The target was a Roadblock/LC7 domain-containing protein from a Nitrosopumilaceae archaeon. The site spanned its N-terminal loop and first helix, a strand bearing aromatic and lysine side chains, and its C-terminal tail. The binder was a nanobody of 122 residues, numbered sequentially rather than by an antibody convention.

Target sequence: MSELISYNTFGKFFDQVLGLDESIRFVAIHDGSFKAKYQNGVEGYFKEEEIKLSLSEAHNRWDSRKMLSFRIGEPKFAMAQYGKINRITIPLGSEGIILVTTELDADIERIVEGIIYARSKFFQTK

Starting nanobody: QVQLQESGGGLVQAGGSLRLSCAASGSTSSIDEYGWYRQAPGKEREFVATILSGGYTYYADSVKGRFTISRDNAKNTVYLQMNSLKPEDTAVYYCAVIRYSTINPNDSDEYWGQGTQVTVSS

All structures and outcomes below were predicted by a model, and none was verified by measurement. Each round made one change to the parent sequence, the best design up to that point.

## Round 1: Y56K

The Y56K variant was predicted to bind less avidly than the parent sequence. In CDR2, Y56 had rested against target D31, L92 and F123 and hydrogen-bonded to the L92 backbone. Lysine gave no reliable binding geometry, perhaps because a flexible, charged chain could not replace a broad ring.

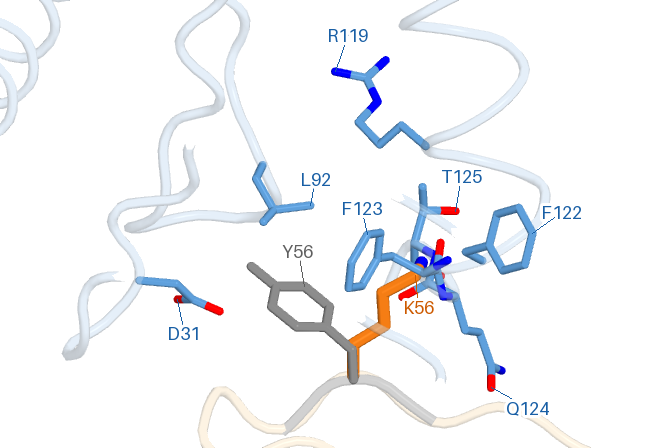
Y56K laid onto the parent's pose near target D31, L92 and F123, with the old side chain gray, the new one orange and target residues blue. Only one of the repeated predictions is pictured each time, with dashes for its possible hydrogen bonds; a bond that most other predictions lack is treated as absent in the text.

## Round 2: L52G

In the presence of L52G, modelled binding appeared diminished. The CDR2 leucine had touched target T9, F10 and F123. With glycine the complex could not be placed with confidence, suggesting that this largely nonpolar patch needed a side chain to cover it.

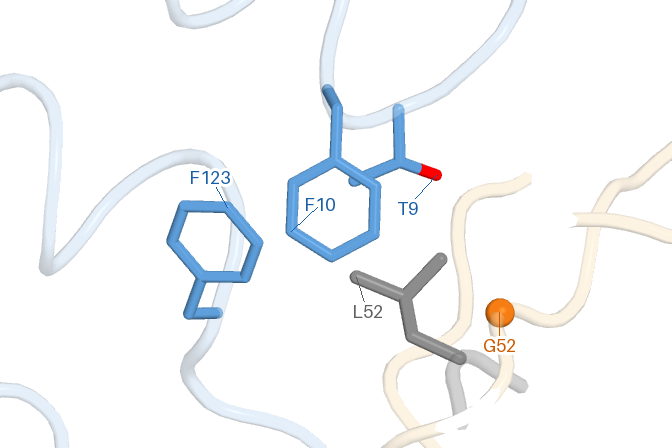
L52G beside target T9, F10 and F123.

## Round 3: Y100D

Y100D was expected to leave the nanobody less able to bind. In CDR3, Y100 had lain against target N8, F10 and K35, with hydrogen bonds to N8 and the T9 backbone. Aspartate yielded no dependable pose. A possible attraction to K35 apparently could not make up for the ring's surface and reach.

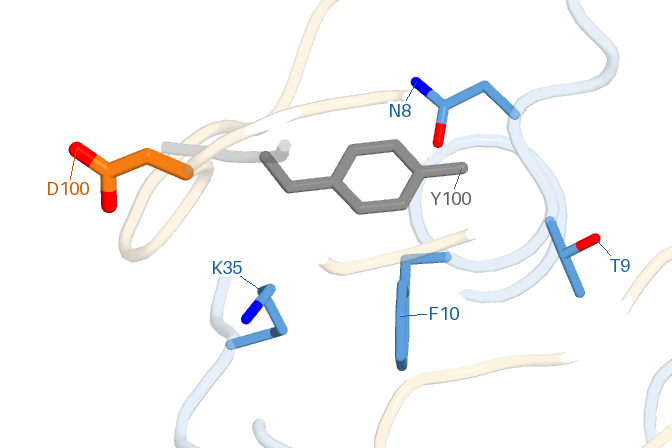
Y100D among target N8, T9, F10 and K35.

## Round 4: L52D

L52D made the nanobody a weaker predicted binder. The leucine's contacts with target T9, F10 and F123 again gave way to an uncertain complex. Burying a carboxylate is costly, so this result and L52G together pointed to a need for nonpolar bulk.

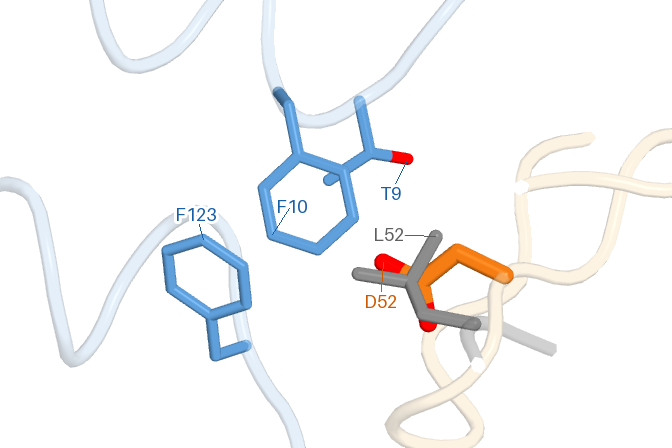
L52D beside target T9, F10 and F123.

## Round 5: I103F

In the model, the I103F variant seemed to bind more strongly than the parent sequence. This CDR3 residue kept its contacts with target F34, Y38 and E48 and now reached A36 and I51, probably filling the hydrophobic recess more completely. Elsewhere, CDR2 gained contacts with the target's tail, while framework contacts with target L4 and a backbone bond from binder N104 to A36 were lost. I103F was carried forward.

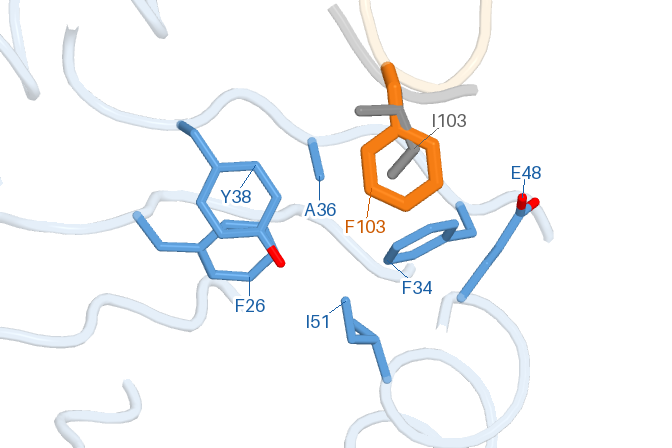
I103F with target F34, A36, Y38, E48 and I51.

## Round 6: F103H

Introduced into the binder, F103H severely compromised the predicted affinity. Phenylalanine had fitted among target F34, A36, Y38, E48 and I51, whereas histidine gave no trustworthy pose. A ring alone was apparently insufficient if it was smaller and polar.

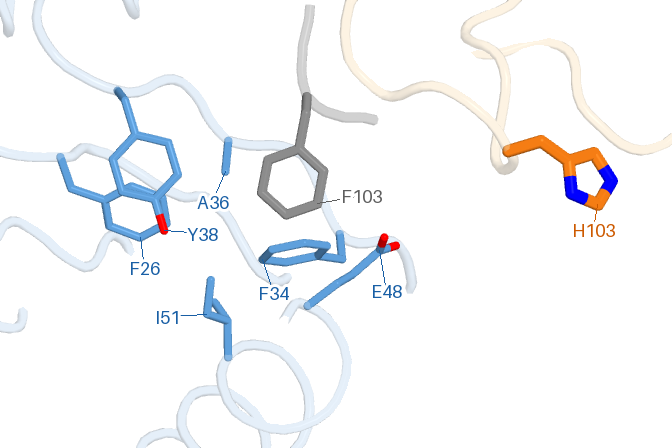
F103H laid onto the parent's pose near target F34, Y38, E48 and I51.

## Round 7: Y58N

The Y58N variant was predicted to bind more avidly than the parent sequence. The CDR2 tyrosine had touched target Y7 and Q124. Asparagine retained Y7 and hydrogen-bonded to the F122 backbone, suggesting that a short amide suited the space beside the tail. Binder N104 also recovered its backbone bond to target A36. Y58N joined the parent sequence.

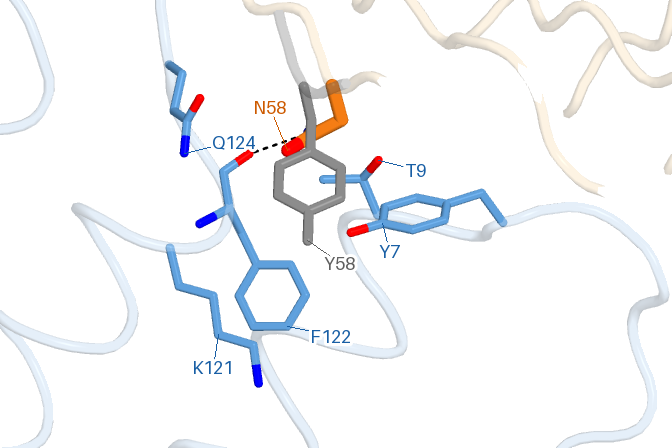
Y58N near target Y7, F122 and Q124.

## Round 8: F103M

With F103M, modelled binding appeared essentially unaffected. Methionine gave up the contact with target E48 but kept F34, A36 and Y38, so a long, flexible nonpolar chain could seemingly stand in for the ring. The parent sequence retained F103.

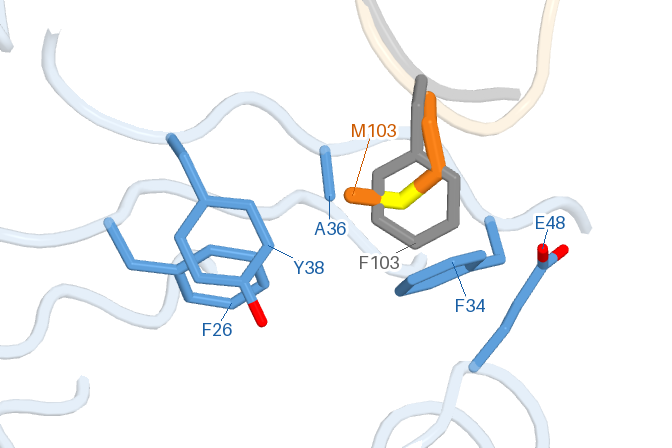
F103M with target F34, A36, Y38 and E48.

## Round 9: F103K

F103K was expected to leave the nanobody far less able to bind. Lysine touched only target E48, abandoning F34, A36 and Y38. Since it resembles methionine in length, its charged tip was the likely difficulty, despite the acidic neighbor.

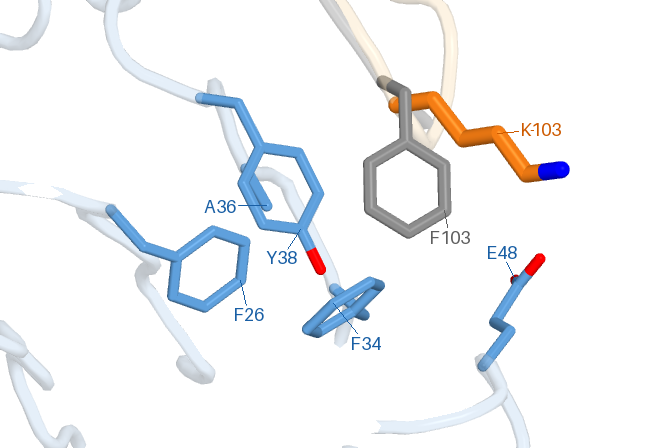
F103K near target F34, A36, Y38 and E48.

## Round 10: G54S

G54S made the nanobody a stronger predicted binder. This CDR2 position had only grazed target D31, and serine added just a faint touch on K126, so its own contacts did not explain the gain. Nearby, binder T57 moved its backbone hydrogen bonding from target Q124 to T125, and Y56 exchanged those two residues for K126. Serine, being less flexible than glycine, may have steadied the loop against the tail. G54S was kept.

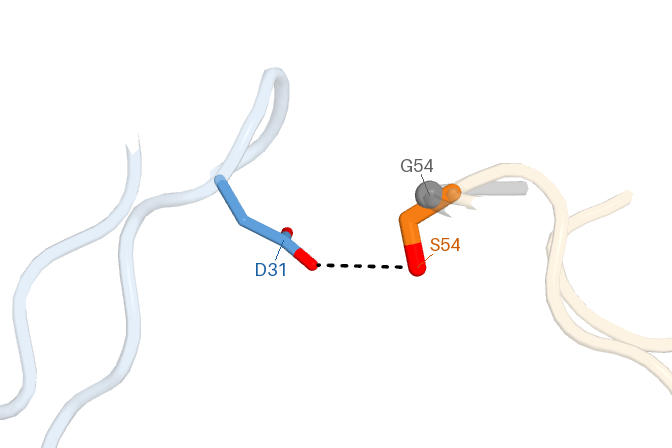
G54S near target D31.

## Round 11: Y56D

The Y56D variant seemed, in the model, to bind less strongly than the parent sequence. Tyrosine had contacted target L92, F123 and K126. Aspartate kept F123 and hydrogen-bonded to Q124 and T125, but lost L92 and K126, while binder T57 lost its bonds to T125. The new polar contacts apparently did not repay these losses.

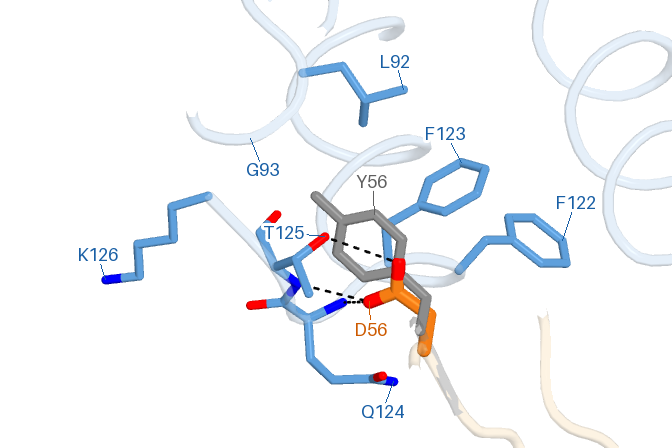
Y56D with target L92, F123, Q124, T125 and K126.

## Round 12: I98S

Introduced into CDR3, I98S lowered the predicted affinity. Isoleucine had leaned on target S6 and N8. Serine hydrogen-bonded to N8 but no longer reached S6, and binder Y37, F47 and T50 lost packing against target S6 and Y7. The branched side chain may have helped seat the whole N-terminal loop.

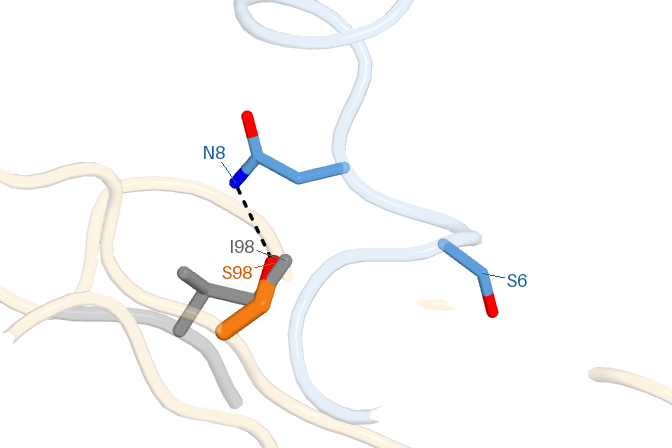
I98S beside target S6 and N8.

## Round 13: D32R

The D32R variant was predicted to bind far less avidly than the parent sequence. In CDR1, D32 had formed a salt bridge with target K35. Arginine left the complex without a credible arrangement, probably because it replaced attraction with repulsion and added bulk.

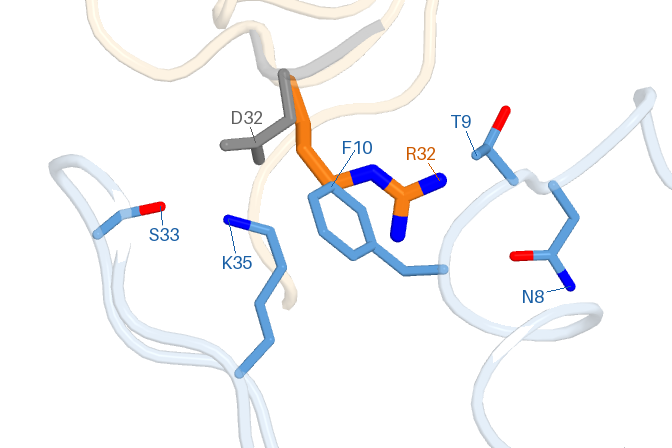
D32R laid onto the parent's pose near target F10, S33 and K35.

## Round 14: E110Y

In the presence of E110Y, modelled binding appeared greatly diminished. The CDR3 glutamate had touched target L4 and I5 and hydrogen-bonded to both the side chain and backbone of S6. Tyrosine merely rested against S6, suggesting that the carboxylate had anchored this loop in a way the ring could not.

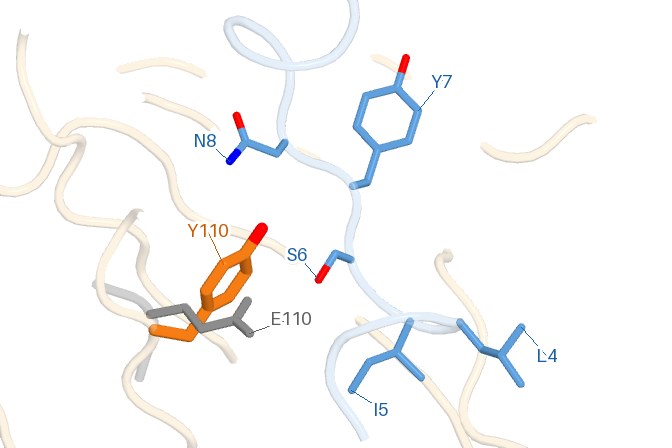
E110Y along target L4, I5 and S6.

## Round 15: Y56H

Y56H was expected to leave the nanobody much less able to bind. Histidine touched target F123 and hydrogen-bonded to its backbone, but lost L92 and K126, and the bonds from binder T57 to target T125 disappeared. Together with lysine and aspartate, it implied that tyrosine's larger ring was needed to span L92 and the tail.

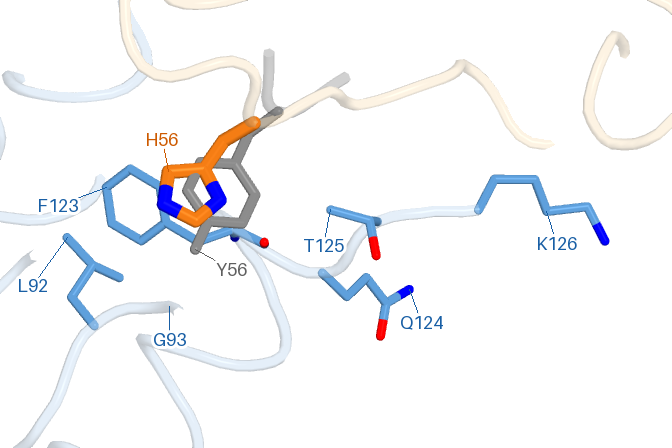
Y56H with target L92, F123, T125 and K126.

## Round 16: N58Y

The reversion N58Y made the nanobody a much weaker predicted binder. Tyrosine still touched target Y7 but lacked the hydrogen bond to the F122 backbone. Binder T50 also lost Y7, and T57 lost its backbone pairing with T125. This agreed with round 7 and suggested that asparagine helped position the tail.

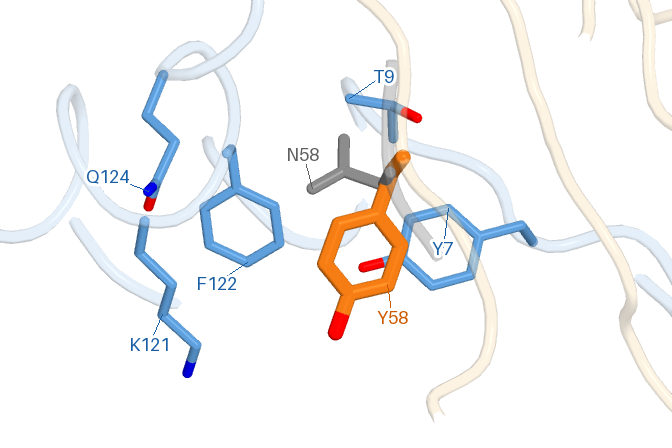
N58Y near target Y7, F122 and Q124.

## Round 17: F103D

In the model, the F103D variant seemed to bind less strongly than the parent sequence. Aspartate only brushed target A36 and K37, leaving F34, Y38, E48 and I51 uncovered, and binder T57 lost its bonds to target T125. This again fitted a preference for nonpolar side chains, although the contacts did not explain why aspartate cost less than histidine or lysine.

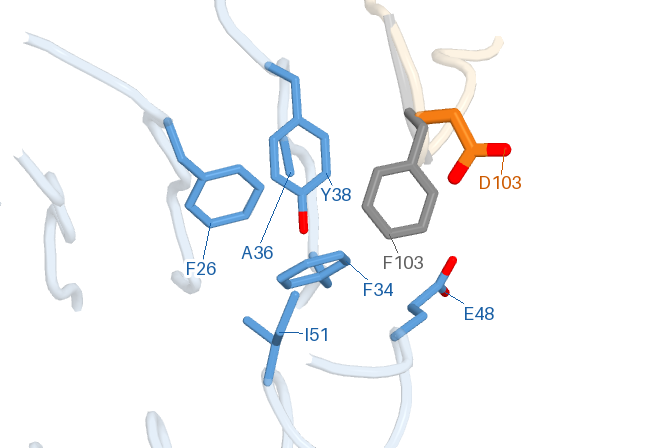
F103D near target F34, A36, Y38, E48 and I51.

## The resulting design

The best design overall arose in round 10 and combined G54S, Y58N and I103F. It was predicted to bind far better than the starting nanobody, with a confidently modelled interface.

Final nanobody: QVQLQESGGGLVQAGGSLRLSCAASGSTSSIDEYGWYRQAPGKEREFVATILSSGYTNYADSVKGRFTISRDNAKNTVYLQMNSLKPEDTAVYYCAVIRYSTFNPNDSDEYWGQGTQVTVSS

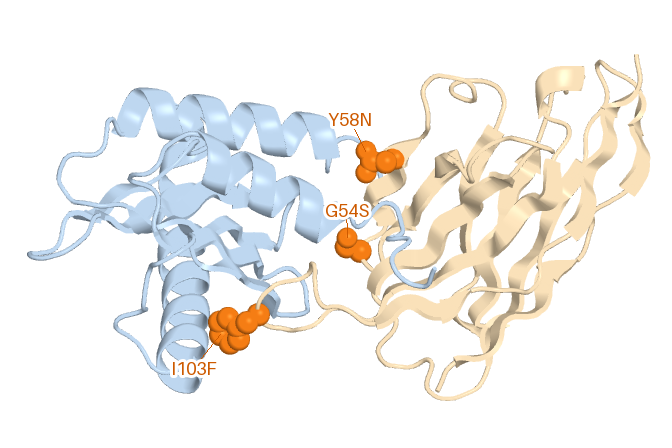
The final complex, with the target pale blue, the binder pale orange and the side chains that differ from the start as orange spheres.

The predictions favored nonpolar bulk over the target's hydrophobic patches: phenylalanine or methionine at binder position 103 against target F34, A36 and Y38, and leucine at 52 against F10 and F123. They also favored binder Y56 across target L92 and F123, Y100 beside N8, F10 and K35, and I98 against S6 and N8. Smaller polar or charged replacements at these positions were predicted to weaken binding, even when they made new hydrogen bonds.

Polar side chains were favored where they met a specific partner: binder D32 with target K35, E110 with S6, and N58 with the F122 backbone. Serine was preferred to glycine at 54, perhaps for its effect on the loop. The model disfavored a positive charge facing target K35, and tyrosine in place of the hydrogen-bonding side chains at binder positions 58 and 110.